Designing a minibinder against a nucleotidyltransferase domain

A phenylalanine flanked by leucines on a helix marks this site on a nucleotidyltransferase domain-containing protein from Actinomycetes. Nearby strands and loops add both hydrophobic and charged side chains. All structures and binding effects here come from computation, and none is an experimental finding.

Target sequence: MTQTEIARRTGRSQPEISRLLRFRGTTPLARRLRNHRDEVIAQVAATGGSRVRVFGSVSTGGEHEGSDIDLLIRAAPGTGLLEIFRLELRLSELLGTGVDVVPDDSIRPSMRRRVLSEAALL

Starting binder, 66 residues: MREFFERKIFRYLRYSYGLDPRVAEEVAREFLRVVDRSGVDDFDRSLRRFVRDHLPEIRRRVRRRR

The two are predicted to dock like this:
């Protein structure tokens, strides 16, 4: 089964899946994130997480002094908040700025659509 | 380290409970005082219980401060 067939069977449109291609931000913080892409993905994977996406001001280009990096992930079942906070700490040290890691199943439904519309694959 | 966790709890409350920023800030601050004073066995369950038990009062207090 191809990704296109999966998208149609799950009710997700092909353009939505295609638009989740690659994070392409060019600001200084966005470049720092891209420069560490493989390590960020590896750190998330070490917790059992996957599908690392960028959303928020770094993804939309609206970042300001002191802006955090917002990451959206698929977390492994049973991942606790302290495990997420420890991951955030490690990523903050790696990237030199604050990092928030948001599991995609922990976002209240009313915010989920907006967050997913901003998200771009790292 | 205290400010790190306070900020992380604040963000979690915003995304998962949709709390007003001022309320989320107060909940995070007060929960960490409990953690510092007494410790917690299960962080996730303790936070959920704290929100359930104290959110109404915290909301009232925040509104009074306007």

The binder initially uses its first and third helices to meet the target's helical face, around Phe85, and its first helix also reaches the target's Asp100 and Val102. Each design mutates the parent, meaning the best binder so far. Residues discussed here belong to the binder if numbered below 50 and to the target if above.

1. What does Phe5→Leu + Tyr12→His do? Both sit in the first helix, where Phe5 grazes the target's Phe85 and Tyr12 rests on Leu81.

Prediction: A gain in binding, and this design becomes the parent. Leu5 packs against Phe85, His12 keeps the Leu81 contact, and Tyr15 gains a hydrogen bond to Asp70. The smaller side chains may let the helix settle better, though neither is tested alone.

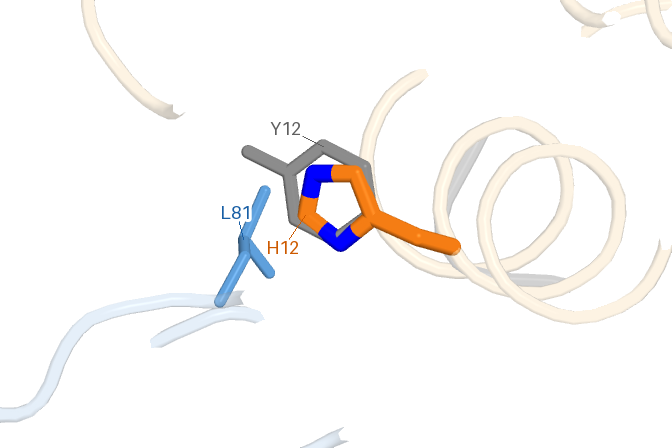
Tyr12→His beside target Leu81, with the old side chain gray, the new one orange and target residues blue. The close-ups each come from a single predicted structure, whose polar contacts are dashed; some don't hold up in repeat predictions, and the text doesn't count them.

2. How does Leu5→Met + Ser16→Ala + Asp36→Glu fare? Leu5 lies against Phe85, Ser16 hydrogen-bonds to the backbone of Ser106, and Asp36, in the second helix, has no steady partner on the target.

Prediction: The trio is predicted to strengthen binding and is carried forward. Met5 stays on Phe85, Ala16 only brushes Ser106 and Arg108, and Glu36 remains uninvolved. The contacts do not explain the gain, though all three replacements suit helices well.

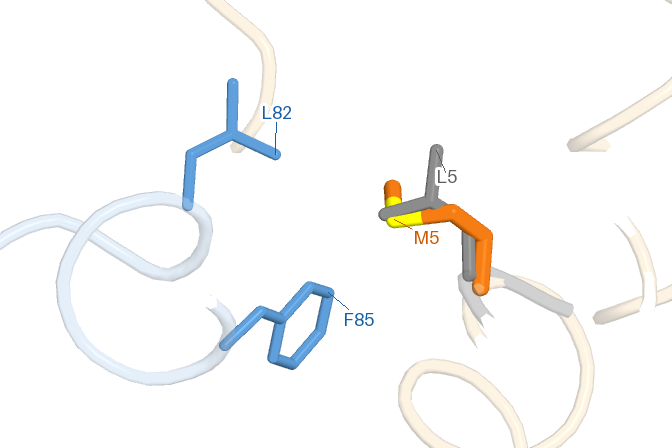
Leu5→Met with target Leu82 and Phe85.

3. What follows from Phe4→Asn + Phe43→Leu? Phe4 covers the target's Phe85 and Leu89, while Phe43, from the third helix, covers Leu81, Leu82 and Phe85.

Prediction: A large loss, with no reliable placement of the binder. Polar asparagine is a poor match for this greasy surface and leucine covers less than a ring, so either could be responsible.

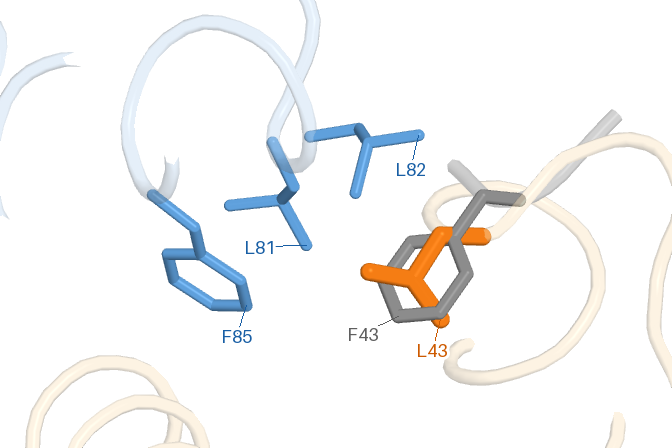
Phe43→Leu with target Leu81, Leu82 and Phe85.

4. What comes of Arg11→Val + Glu25→Arg? Arg11 forms salt bridges with the target's Asp70 and Asp100. Glu25, in the second helix, makes no lasting target contact.

Prediction: Binding is essentially unchanged, and the parent stays. Val11 packs against Asp100 without either salt bridge, and Arg25 finds no partner. Those bridges may add little, perhaps because water competes well for the charges.

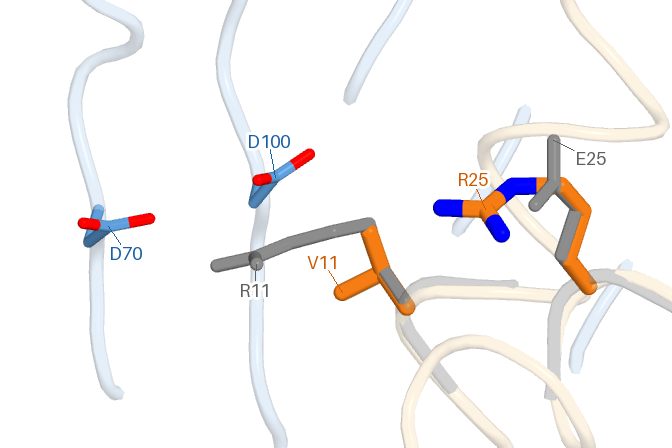
Arg11→Val + Glu25→Arg, with target Asp70 and Asp100.

5. How does Ile9→Phe + Arg11→Lys compare? Ile9 sits against Phe85, and Arg11 pairs with Asp70 and Asp100.

Prediction: The pair is predicted to weaken binding sharply. Lys11 keeps only the Asp100 bridge. Phe9 packs on Phe85, but Phe4 and Phe43 both lose their contact with it. Since design 4 tolerates losing both bridges, the likelier cause is the new ring crowding out its neighbors.

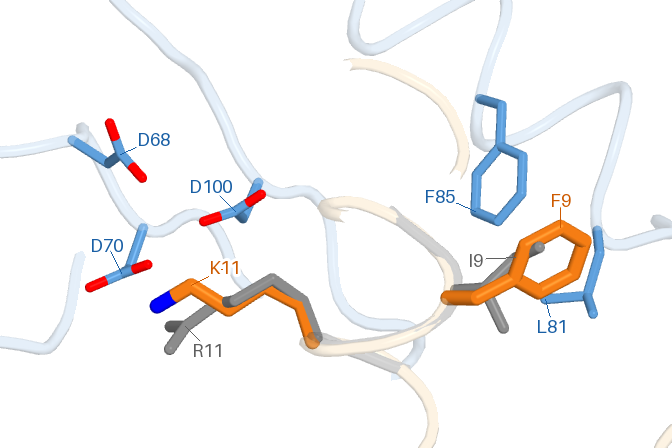
Ile9→Phe + Arg11→Lys with target Asp70, Phe85 and Asp100.

6. What is the effect of Arg7→Asn + Gly18→Gln? Arg7 forms salt bridges with Asp68 and Asp100. Gly18, in the loop after the first helix, skims Arg108.

Prediction: A large loss, leaving the binding position uncertain. Asparagine removes a charge facing an acidic patch, and glutamine may strain a turn suited to glycine. The two effects cannot be separated.

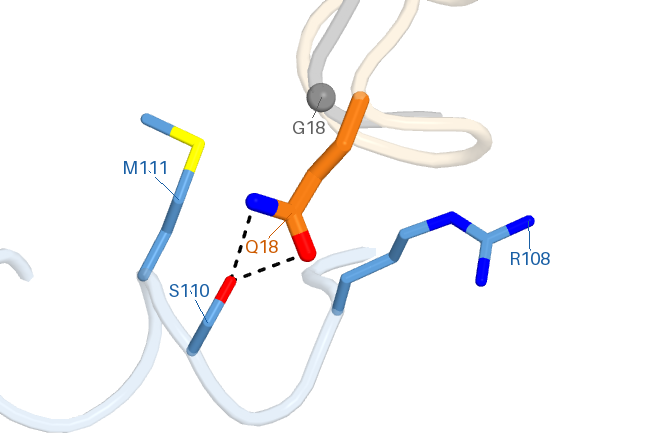
Gly18→Gln with target Arg108, Ser110 and Met111.

7. What happens with Phe4→Asn + Arg14→Thr + Phe43→Val + Asp44→Glu? The phenylalanines cover the target's helical face, and Arg14 lightly touches Met111. Asp44 sits against Gly80 and Leu81, hydrogen-bonding to the Leu81 backbone.

Prediction: Modelled binding falls steeply, and no dependable complex forms. As in design 3, removing both rings probably strips away essential hydrophobic packing, which obscures the other mutations' effects.

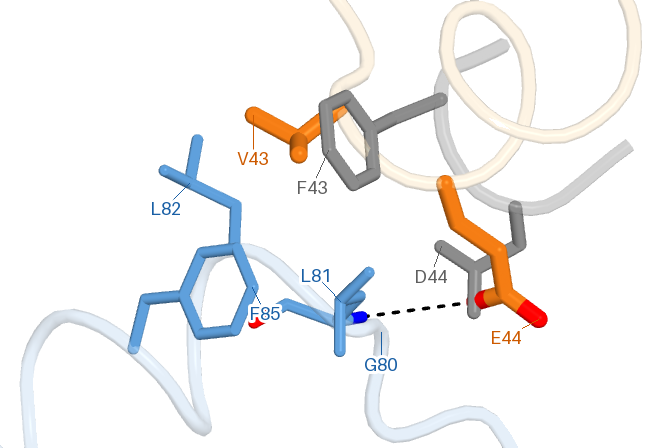
Phe43→Val + Asp44→Glu with target Gly80, Leu81, Leu82 and Phe85.

8. Where does Arg7→Asn + Arg11→Tyr + Asp44→Thr lead? The arginines pair with the target's Asp68, Asp70 and Asp100, and Asp44 bonds to the Leu81 backbone.

Prediction: To a large loss, without a trustworthy pose. Two positive charges leave the acidic patch together, and threonine may not reproduce aspartate's hydrogen bond.

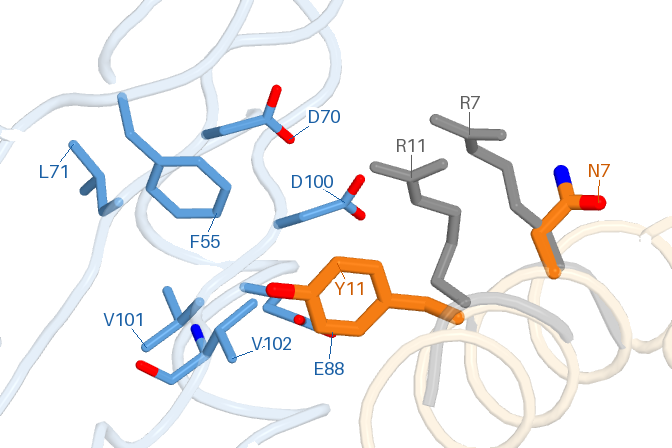
Arg7→Asn + Arg11→Tyr, laid onto the parent's pose, with target Asp70, Glu88 and Asp100.

9. What about Lys8→Asn + Arg11→Lys + Phe43→Trp? Lys8 packs on Phe85 and Glu88, forms salt bridges with Glu88 and Asp100, and hydrogen-bonds to the Val99 backbone. Arg11 pairs with Asp70 and Asp100, and Phe43 covers Leu81, Leu82 and Phe85.

Prediction: These are predicted to weaken binding greatly, and the binder finds no clear seat. Asparagine lacks lysine's reach and charge, while tryptophan may be too bulky.

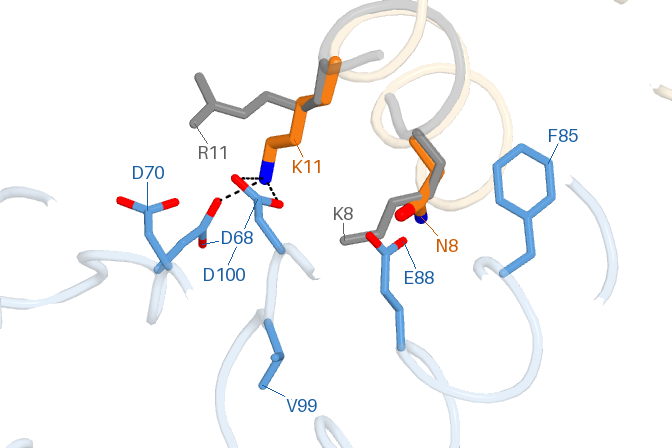
Lys8→Asn + Arg11→Lys with target Asp70, Phe85, Glu88, Val99 and Asp100.

10. What does Glu3→Asp + Ile9→Thr + Phe10→Ala + Arg11→Val bring? All lie in the first helix. Glu3 and Phe10 have no steady target contact, Ile9 meets Phe85, and Arg11 bridges Asp70 and Asp100.

Prediction: A gain, making this the new parent. Thr9 only grazes Phe85, Val11 rests on Asp100, and Asp3 and Ala10 remain uninvolved. In this design Arg7 also loses its salt bridges, and Lys8 keeps its bridge to Asp100 but not to Glu88. Less bulk at position 9 may ease packing, consistent with design 5, but no single mutation can be credited.

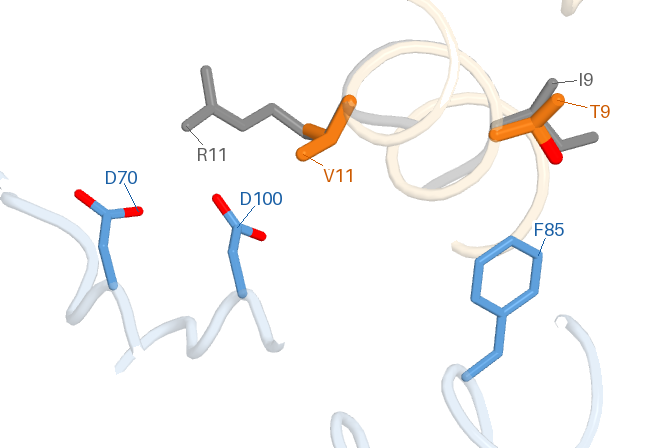
Ile9→Thr + Arg11→Val with target Asp70, Phe85 and Asp100.

11. How does Phe4→Gly + Thr9→Met + Ala16→Asn + Asp44→Gln perform? Phe4 covers Phe85 and Leu89, and Asp44 bonds to the Leu81 backbone. Thr9 brushes Phe85, as Ala16 does Ser106 and Arg108.

Prediction: A large loss, with no settled pose. Glycine removes a ring and tends to loosen helices, and both ends of the target's helical face probably lose support.

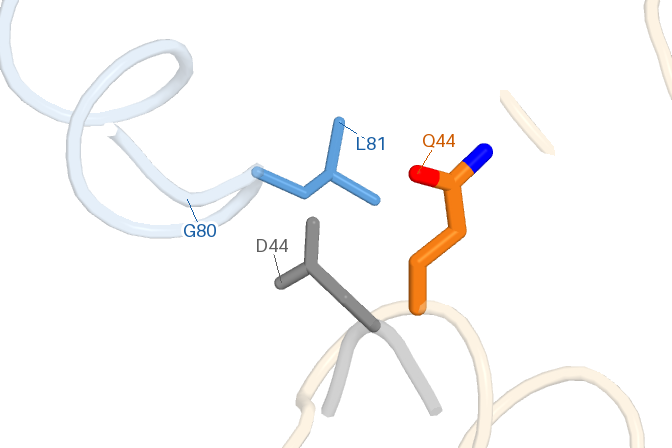
Asp44→Gln with target Gly80 and Leu81.

12. What results from Lys8→Tyr + Tyr15→Trp + Tyr17→Asp + Gly18→Phe? Lys8 links Phe85, Glu88, Val99 and Asp100. Tyr15 nestles against Phe55, Val102 and Met111 and shares a backbone hydrogen bond with Arg108. Tyr17 and Gly18 skim Arg108, and Gly18 also Met111.

Prediction: Binding is expected to be far weaker, and its geometry is unclear. The Asp100 salt bridge is no longer possible, and tryptophan may overfill the space around Tyr15.

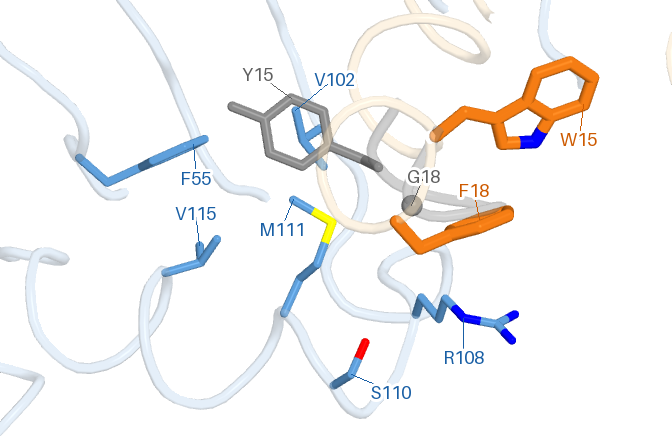
Tyr15→Trp + Gly18→Phe, laid onto the parent's pose, with target Phe55, Val102, Arg108 and Met111.

13. What does Arg7→Tyr + Thr9→Phe + Tyr17→Asp + Asp44→Thr change? The first three residues lightly touch Asp68, Phe85 and Arg108, respectively, while Asp44 holds the Leu81 backbone.

Prediction: A heavy loss, and the binder cannot be placed with confidence. Phe9 may again crowd Phe85, and Thr44 may give up the backbone bond.

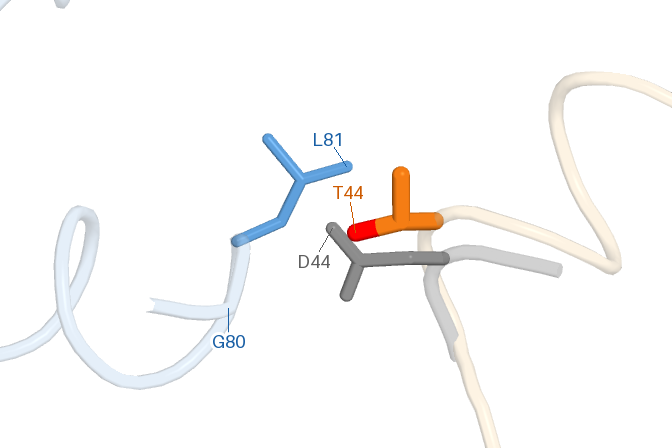
Asp44→Thr with target Gly80 and Leu81.

14. How does binding respond to Arg7→Tyr + Lys8→Met + Gly18→Met? Arg7 grazes Asp68, and Gly18 grazes Arg108 and Met111. Lys8 reaches past Phe85 and Glu88 to Val99 and Asp100.

Prediction: It weakens greatly, with no convincing pose. Methionine mimics lysine's greasy stem but lacks its charged tip, which suggests that the tip matters, although the other mutations may contribute.

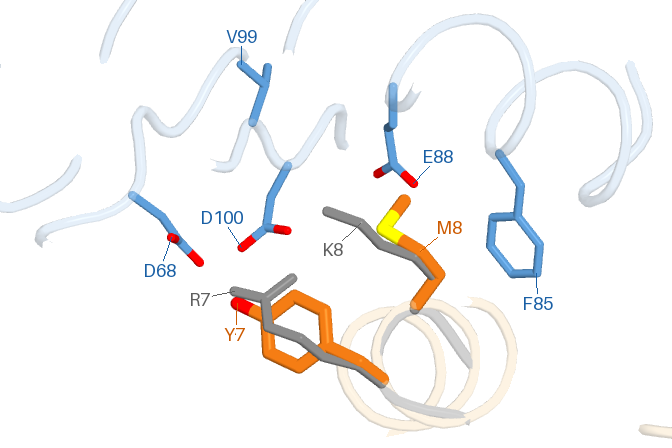
Arg7→Tyr + Lys8→Met, laid onto the parent's pose, with target Asp68, Phe85, Glu88, Val99 and Asp100.

15. What is the result of Met1→Val + His12→Tyr + Ala16→Tyr + Phe43→Val? Met1, at the binder's tip, brushes Leu89, and Ala16 brushes Ser106 and Arg108. His12 and Phe43 share Leu81, with Phe43 also covering Leu82 and Phe85.

Prediction: A large loss, with the complex left poorly defined. The starting binder accommodates Tyr12, so suspicion falls more on the shrunken side chain at 43 or the bulky one at 16.

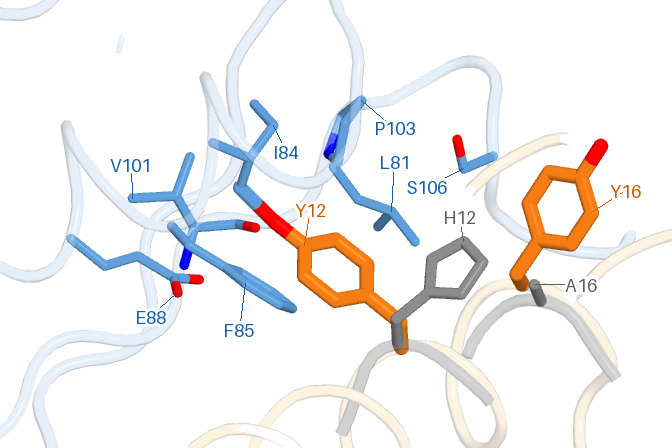
His12→Tyr + Ala16→Tyr with target Leu81, Phe85, Pro103 and Ser106.

16. What does Lys8→Gly + Val11→Ile + Phe43→Tyr + Asp44→Ile produce? Lys8 and Val11 both meet Asp100, while Phe43 and Asp44 both meet Leu81.

Prediction: The set is predicted to weaken binding severely, and no reliable pose emerges. Neither Gly8 nor Ile44 can make side-chain hydrogen bonds, and Tyr43 brings a hydroxyl to a hydrophobic patch.

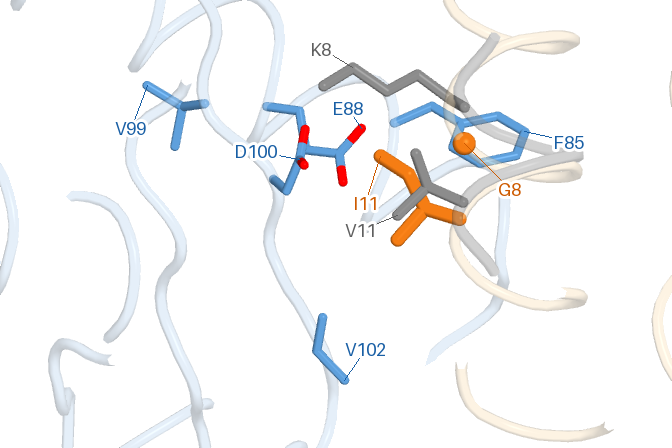
Lys8→Gly + Val11→Ile with target Phe85, Glu88, Val99 and Asp100.

17. How does Arg7→Glu + Val11→Ala + Tyr15→Trp + Leu47→Lys turn out? Arg7 skims Asp68, Val11 rests on Asp100, and Tyr15 sits against Phe55, Val102 and Met111. Leu47, in the third helix, just reaches Leu81.

Prediction: Another large loss, with uncertain placement. Glu7 may be repelled by the target's aspartates, and Trp15 may again be too large.

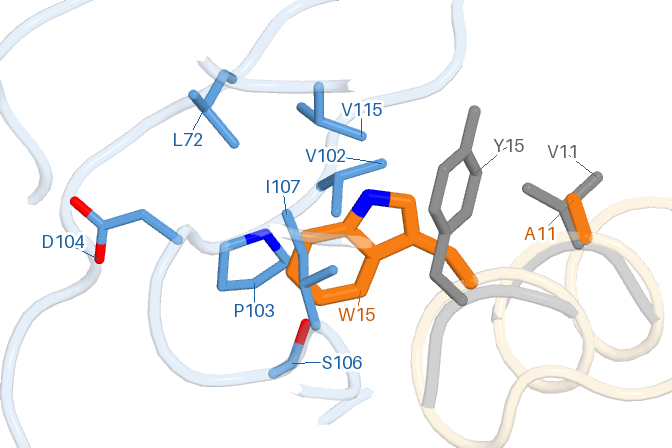
Val11→Ala + Tyr15→Trp, laid onto the parent's pose, with target Leu72, Val102, Ile107 and Val115.

18. What happens under Met5→Phe + Arg7→Ile + Tyr15→Phe + Asp44→Tyr? Met5 lies on Phe85, Arg7 grazes Asp68, Tyr15 meets Phe55, Val102 and Met111, and Asp44 bonds to the Leu81 backbone.

Prediction: A large loss, and the binder adopts a different pose. Phe5 moves to Val102 and Arg108, Ile7 meets Leu81, and Phe15 has no steady contact. Tyr44 lies against Asp68, Glu88, Val99 and Asp100, hydrogen-bonding to the first two. These new contacts apparently do not make up for the original arrangement.

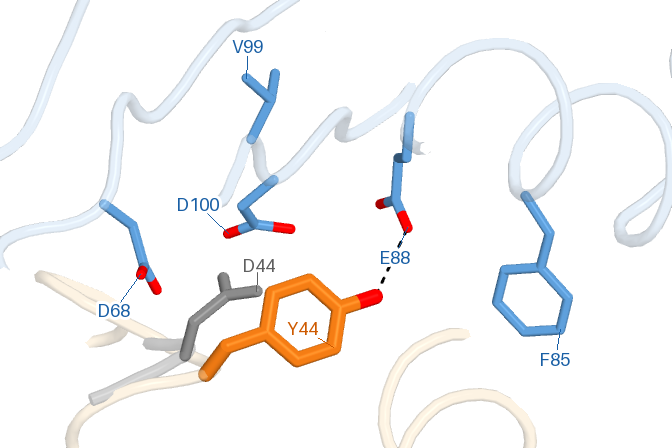
Asp44→Tyr, with the parent laid onto the new pose, beside target Asp68, Glu88, Val99 and Asp100.

Design 10 is the best overall, with a confidently modelled interface and a large predicted gain over the start. It carries Glu3→Asp + Phe5→Met + Ile9→Thr + Phe10→Ala + Arg11→Val + Tyr12→His + Ser16→Ala + Asp36→Glu.

Final binder: MRDFMERKTAVHLRYAYGLDPRVAEEVAREFLRVVERSGVDDFDRSLRRFVRDHLPEIRRRVRRRR

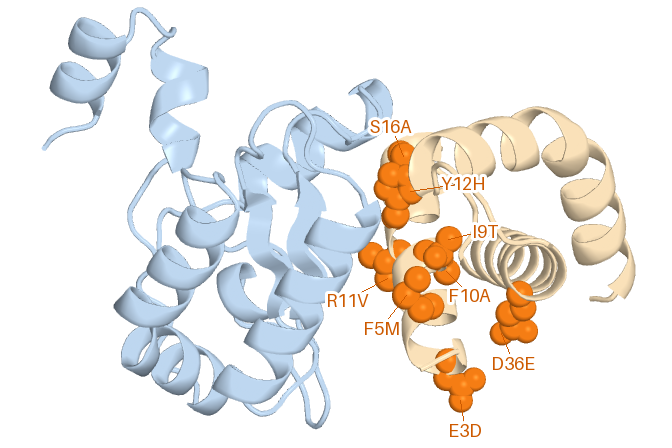
The final complex, with the target pale blue, the binder pale orange and side chains that differ from the start as orange spheres.

What does this target want from a binder? The predictions favor hydrophobic cover for its Leu81, Leu82, Phe85 and Leu89, supplied by the binder's Phe4 and Phe43 with help from Met5 and His12. They also favor a long, positively charged Lys8 reaching Val99 and Asp100, a short Asp44 bonding to the Leu81 backbone, and Tyr15 against Phe55, Val102 and Met111. Every design altering position 4, 8, 15, 43 or 44 shows a large predicted loss, though always with other mutations alongside.

Modest side chains suffice at binder positions 9, 11 and 16, and the salt bridges of Arg11 appear dispensable. The predictions argue against crowding Phe85 from position 9, enlarging Tyr15, or shrinking the two phenylalanines. Arg7 and Gly18 are also safest kept, since they are replaced only in designs predicted to bind far more weakly.